# Minibinder mutants against the putative ribonuclease YeeF

The target is the putative ribonuclease YeeF from Gammaproteobacteria, possibly a single domain of it.

Target sequence: MSFYCFIVSVYTYETDHLGRVVNVKGKLKLSPLGNKDRNESHRSLYRQKKYGPDVARSEDKVEQYDGGHLIATLFIGPAEKINMIPQLRRKNQNRKIDGQWYNMERDWAVLLESDPPSEVDIEINIAYEDDQETPKTLWVDSTIDGIIQPREEFEN

Starting binder and first template: EEEDEEDETEEERERRREARRLLRALYSYAESDDEEEDEPRVFRAAARYFRKYFGGSRYLARHLLYMIRTSPPEDRPSAIRKFLRRLFRAR

The two are predicted to dock like this:
Amino acid sequence: MSFYCFIVSVYTYETDHLGRVVNVKGKLKLSPLGNKDRNESHRSLYRQKKYGPDVARSEDKVEQYDGGHLIATLFIGPAEKINMIPQLRRKNQNRKIDGQWYNMERDWAVLLESDPPSEVDIEINIAYEDDQETPKTLWVDSTIDGIIQPREEFEN
Amino acid sequence: EEEDEEDETEEERERRREARRLLRALYSYAESDDEEEDEPRVFRAAARYFRKYFGGSRYLARHLLYMIRTSPPEDRPSAIRKFLRRLFRAR
């Protein structure tokens, strides 16, 4: 079984033999333009609104999915397919009790906005079922200013 | 001109009062022998404060409490002040 390693923007991605992203890691930085960087991403918006739902439909998922970024644009996440997964819509819309991806990202942003900024290193691991492109589970490990954080686990 | 001398709003006064209350709770937590008893209350207070004034939430509060507990006891007051100062300075 072969894995490939790619550096995209400031992040390192690994894919499995089916070309699915299984790991991404790097040191978070705030985009100097914030969400304005999304003006360049008409292609990315199309993929978000079509890719996620299309993949989930082809895999007979009952739940609704969107294209979600592994690394948010706020953190200079690339507008490339490798940085995009079908992500359960409820998690994007802040409906899970304690495992909300969005709240985790906002807290990282607060830490990066501190003066001086905290150093936030993250690693996301993605597990799949069979040959599906829709992730089953994501684990997020992080270190804040050298302090290892408890792992966050998300069911997708 | 003299804007700085008259400029503290009631909102700024309230924020400072709430910051002082949170700081006292954090110091008490840092000194506590009964961490399990105190943690839920301190966690909720920190999460509420961060949500109100920084847009942060429970993950930021959890990090703060974890940082306190993983620091040597003698370093905890300094670690608390350094963390909060870095957040306040960004404001």

Nothing here is assayed: all structures and effects on binding are model predictions.

## 1. Y66H/F83Q

Binder Y66, in helix 3, rests against target I147, and binder F83, in helix 4, against target L111. The mutant's predicted engagement with the target fades. The model cannot place it reliably. Both changes put more polar groups beside hydrophobic residues, so either could be responsible.

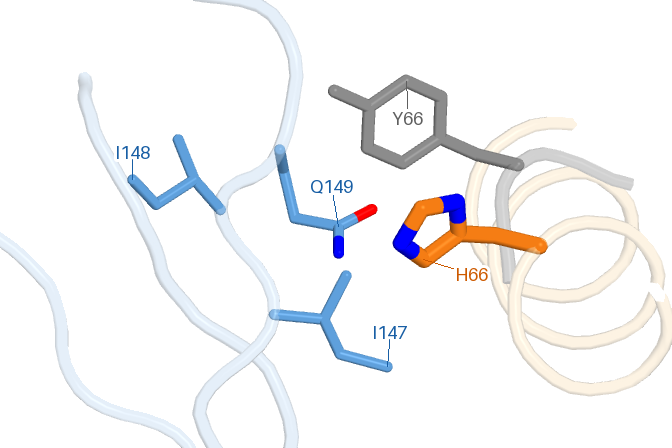
Y66H near target I147, I148 and Q149, with the old side chain gray, the new one orange and target residues blue. Throughout, dashed lines are the polar contacts of just the one model drawn; the text follows the consensus of the predictions, so the two can differ.

## 2. R58L/Y59H

In helix 3, binder R58 grazes target Q100 and D107, while Y59 lies across target N103, M104, D107 and E152. Carrying R58L/Y59H, the binder is predicted to bind much more weakly than the template. No reliable pose emerges. The lost charge or the smaller, more polar ring might explain this.

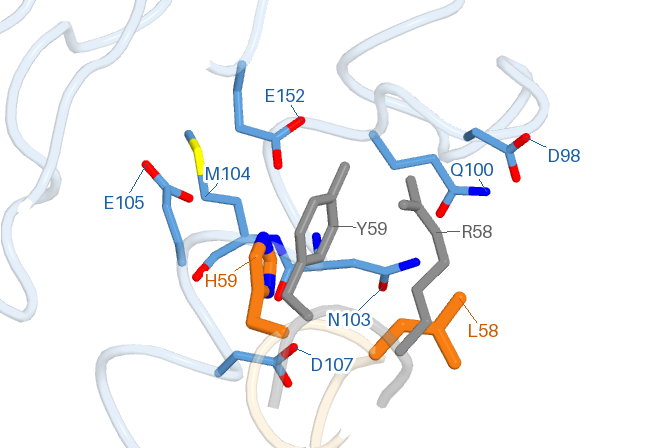
R58L/Y59H laid onto the template's pose, near target Q100, N103, M104, D107 and E152.

## 3. Y59F/L60F

Binder Y59 and L60 both hydrogen-bond to target D107 through their backbones, and L60 nestles against target V110 and L111. My guess from the model is that Y59F/L60F greatly weakens binding. Its placement is uncertain. F60 may be too bulky, though the missing hydroxyl at 59 could also matter.

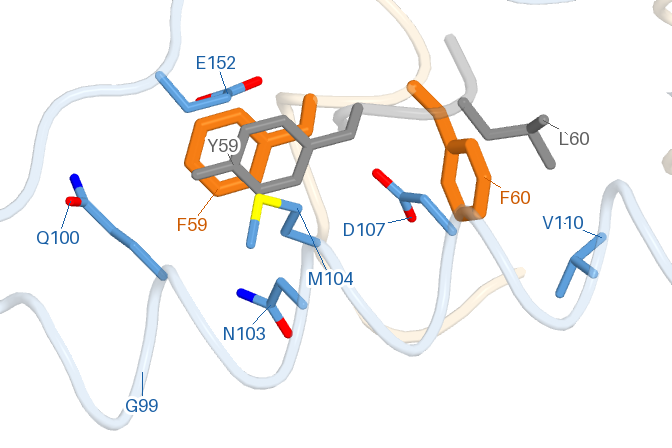
Y59F/L60F near target N103, M104, D107, V110 and E152.

## 4. R58N/R86Y

Binder R58 is peripheral, but R86, in helix 4, hydrogen-bonds to the backbone of target loop D115–P117 and forms a salt bridge with target D145. The model says R58N/R86Y severely weakens the interface. It settles on no dependable pose. Both changes remove positive charge facing an acidic surface, a plausible cause.

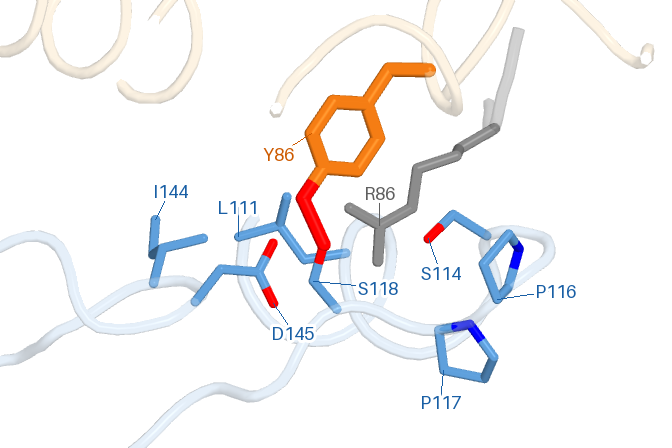
R86Y near target S114, P116, P117, S118 and D145.

## 5. L60F/R62I

Binder L60 touches target D107, V110 and L111, and nearby R62 pairs with target E152. This mutant's computed engagement falls sharply. The binding geometry is unresolved. Isoleucine cannot keep the salt bridge, and F60 now appears in another weakened mutant, although neither isolates it.

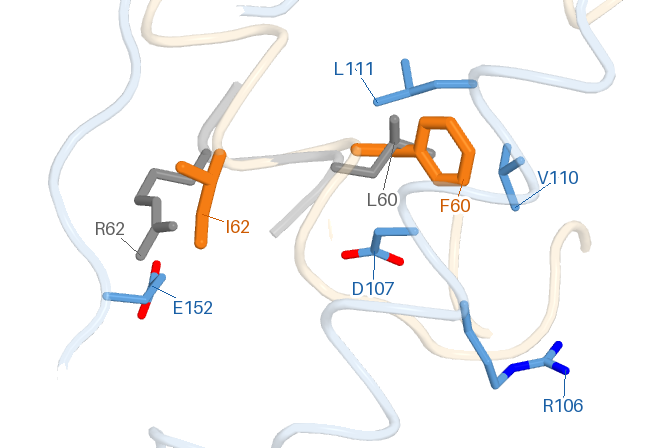
L60F/R62I laid onto the template's pose, near target D107, V110, L111 and E152.

## 6. L60R/Y66R

Binder L60 covers target V110 and L111, and Y66 meets target I147. With both changes, the binder is expected to be badly impaired relative to the template. The model finds no convincing arrangement. Charges probably suit these hydrophobic spots poorly, despite the acidic residues nearby.

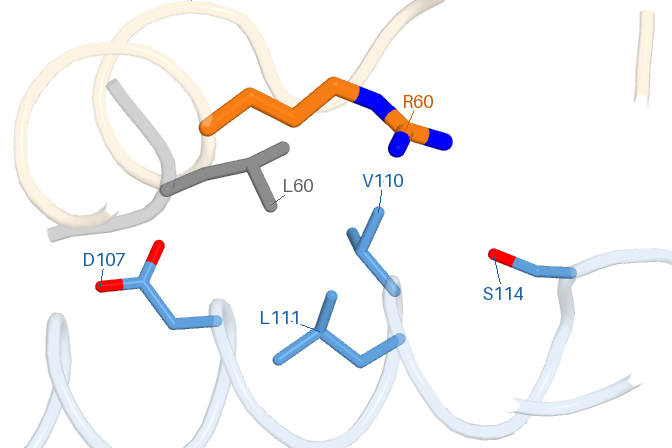
L60R near target D107, V110, L111 and S114.

## 7. A90R

Binder A90, late in helix 4, touches target S114. Going by the prediction, A90R strengthens binding. R90 keeps that contact and reaches target E113 to form a salt bridge, the likely source of the gain. Elsewhere, binder F54 meets target V110, binder H63 meets target I147, and binder Y59 hydrogen-bonds to target E152. This mutant becomes the template.

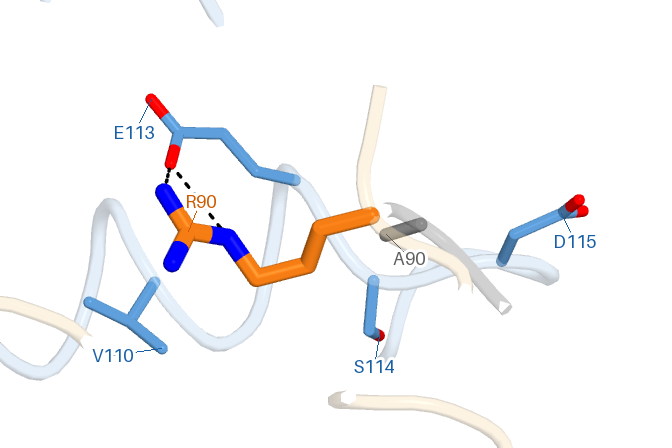
A90R near target V110, E113, S114 and D115.

## 8. R58K/R86K

In this template, binder R58 pairs with target E152, while R86 holds the target's D115–S118 loop and D145. The model says R58K/R86K strengthens the interface. K58 trades its salt bridge for a hydrogen bond to the backbone of target I97. K86 loses the bond to target P117 and adds contact with S114, keeping the D145 salt bridge and bonds to D115, P116 and S118. Lysine may fit better while preserving charge, but the credit cannot be divided. Both changes enter the template.

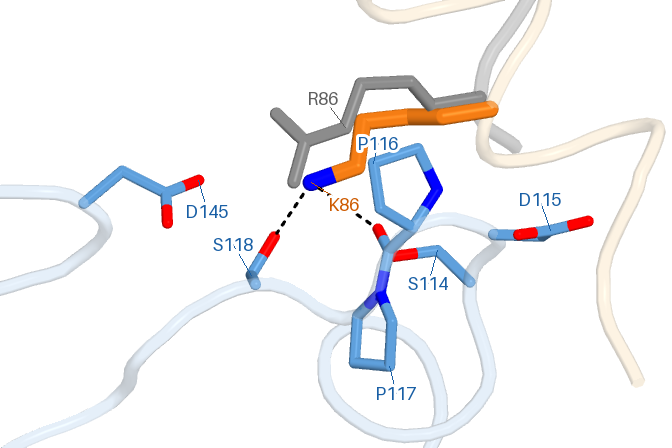
R86K near target S114, D115, P116, S118 and D145.

## 9. R62W

Binder R62 leans on target P150 and forms a salt bridge with target E152. The R62W mutant's predicted engagement declines. W62 makes no lasting contact with the target, and a new hydrogen bond from binder K86 to target S114 evidently does not compensate. The position seems to need charge more than bulk.

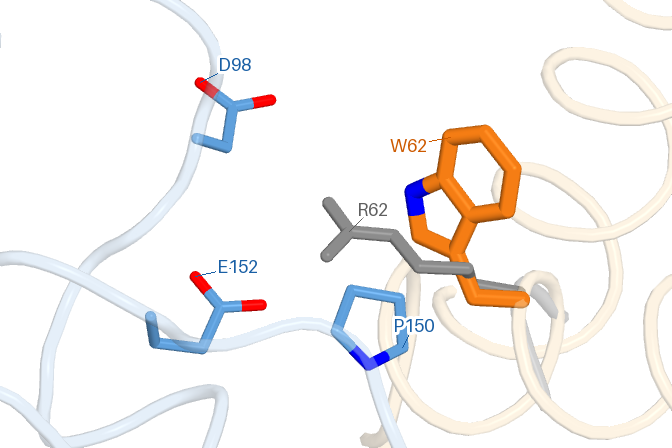
R62W near target D98, P150 and E152.

## 10. K58L

Binder K58 hydrogen-bonds to the backbone of target I97. Carrying K58L, the binder is computed to bind far more weakly than the template. It cannot be positioned with confidence. Leucine offers neither a side-chain donor nor a charge. Since arginine serves here with different contacts, positive charge may matter more than any particular bond.

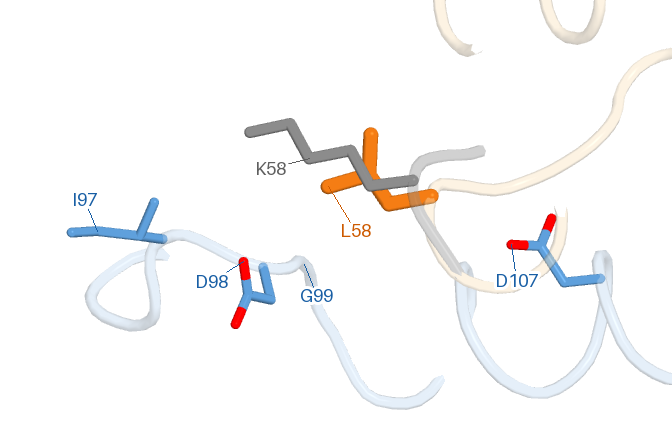
K58L laid onto the template's pose, near target I97, D98, G99 and D107.

## 11. G55T/L60Y

Binder G55, in the loop before helix 3, makes a backbone hydrogen bond to target R106, and L60 sits against target V110 and L111. My reading of the model is that G55T/L60Y greatly weakens binding. No trustworthy complex results. Threonine may strain a turn that glycine allows, or tyrosine may crowd the target helix.

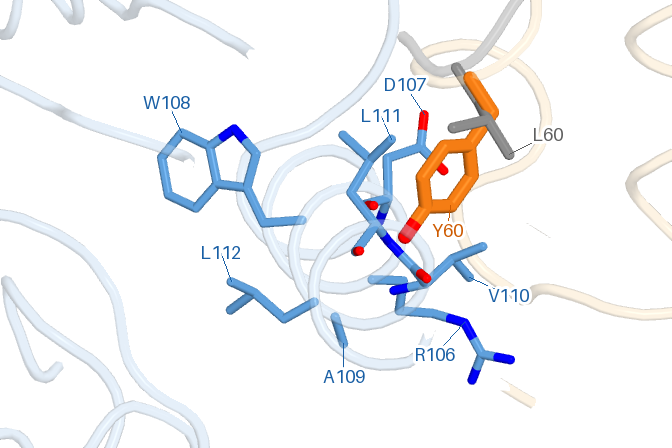
L60Y laid onto the template's pose, near target R106, D107, V110 and L111.

## 12. Y59G

Binder Y59 spans target N103, M104, D107 and E152. The model says Y59G leaves the interface about as strong as before. G59 keeps only the backbone bond to target D107. Binder L60 loses its own bond to D107, binder H63 stops resting on target Q149, and binder R90 sits near the like-charged target R106. The contacts do not explain this tolerance. The template keeps Y59.

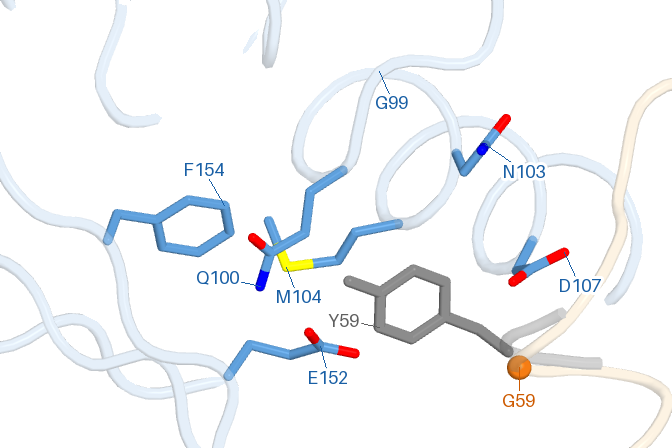
Y59G near target N103, M104, D107 and E152.

## 13. R91N

Binder R91, the last residue, shares a backbone hydrogen bond with target E113. The R91N mutant's predicted engagement remains steady. N91 makes the same bond, so the side chain probably matters little. The template keeps R91.

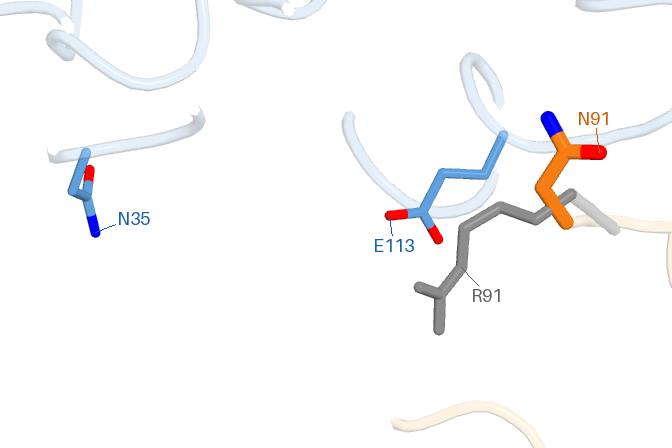
R91N near target N35 and E113.

## 14. K86V/R90N

Binder K86 binds the target's S114–S118 loop and D145, while R90 lies over target V110 and S114 and pairs with E113. With K86V/R90N, the binder's expected affinity drops far below the template's. Its pose is undetermined. Short, neutral side chains can sustain neither salt bridge, which probably costs helix 4 its hold.

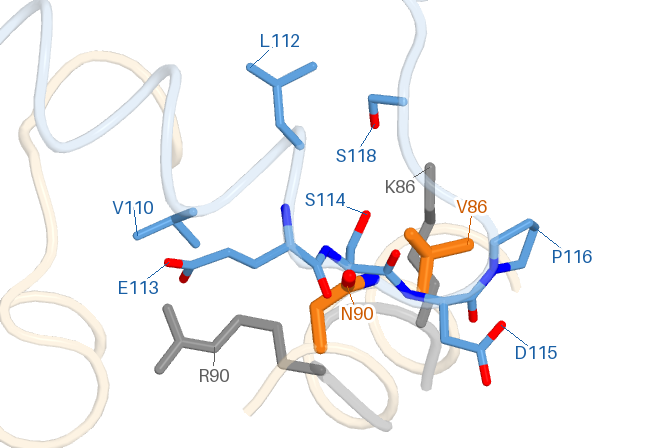
K86V/R90N laid onto the template's pose, near target V110, E113, S114, D115, P116 and S118.

## 15. Y66L

Binder Y66 rests on target I147. My guess, following the model, is that Y66L strengthens binding. L66 lies against target Q149 instead. Binder H63 stops resting on Q149 but still hydrogen-bonds to it, and binder R91 loses its backbone bond to target E113. The contacts show no obvious gain; perhaps a compact nonpolar side chain fits this loop more easily. This mutant becomes the template.

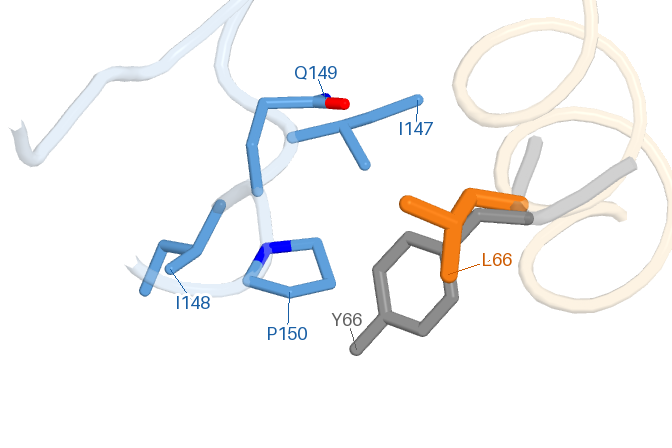
Y66L near target I147, I148, Q149 and P150.

## 16. A25K

Binder A25, in helix 1, has no persistent contact with the target. The model says A25K leaves the interface essentially intact. K25 also stays clear, presumably too distant for its charge to help. The template keeps A25.

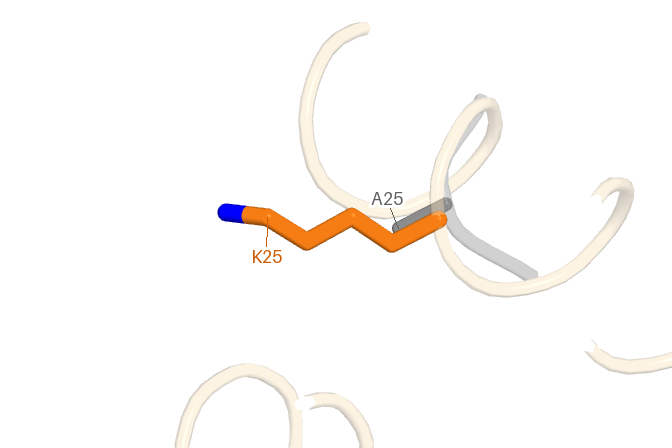
A25K, with no target residue close enough to draw.

## 17. Y59G

Binder Y59 still spans target N103, M104, D107 and E152, now in a template containing L66. This time the Y59G mutant's predicted engagement falls steeply. The model cannot dock it convincingly. Only position 66 differs from mutant 12, so Y66 may have helped hold helix 3 when the ring at 59 was missing, though the contacts do not establish this.

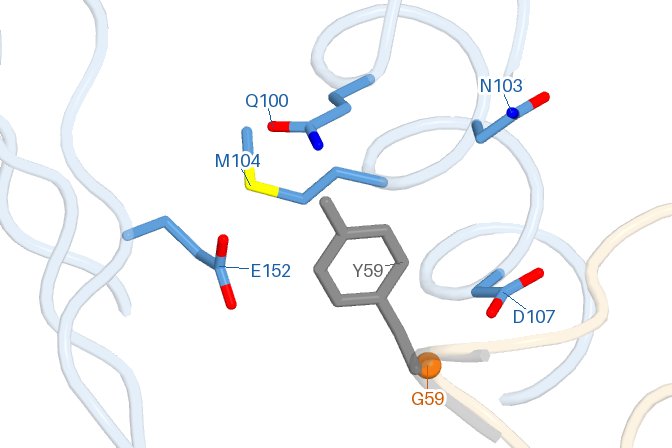
Y59G laid onto the template's pose, near target Q100, N103, M104, D107 and E152.

## The final template

The best design is mutant 15, carrying R58K/Y66L/R86K/A90R. Its interface is modelled with confidence, and its predicted binding is far better than the starting binder's.

Final sequence: EEEDEEDETEEERERRREARRLLRALYSYAESDDEEEDEPRVFRAAARYFRKYFGGSKYLARHLLLMIRTSPPEDRPSAIRKFLRKLFRRR

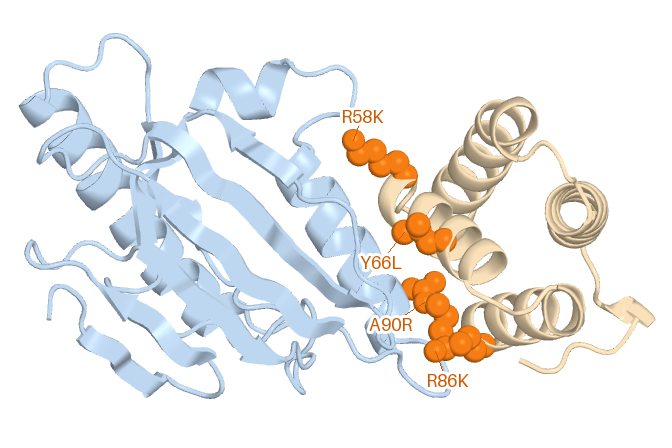
The final complex, with the target pale blue, the binder pale orange and side chains that differ from the start as orange spheres.

## What YeeF wants from a binder

The predictions favor a hydrophobic center bordered by positive charges. Binder F54, L60 and F83 cover target V110 and L111, while the backbones of binder S57, Y59 and L60 bond to target D107. Leucine looks safest at 60: aromatic and charged replacements all fare badly, though always alongside another change. Tyrosine is the safer choice at 59, where tolerance of glycine depends on the template. Binder H63, L66 and M67 meet target I144, I147 and Q149, with leucine preferred to tyrosine at 66.

Around the edge, the models favor binder R62 for target E152, K86 for target D145 and the S114–S118 loop, and R90 for target E113. Position 58 also appears to need a basic residue, even though it shows no firm contact in the final model. Binder positions 25 and 91 tolerate the changes tried.

The predictions argue against neutralizing those basic positions, adding bulk at 60, or moving charged and more polar side chains onto the hydrophobic contacts.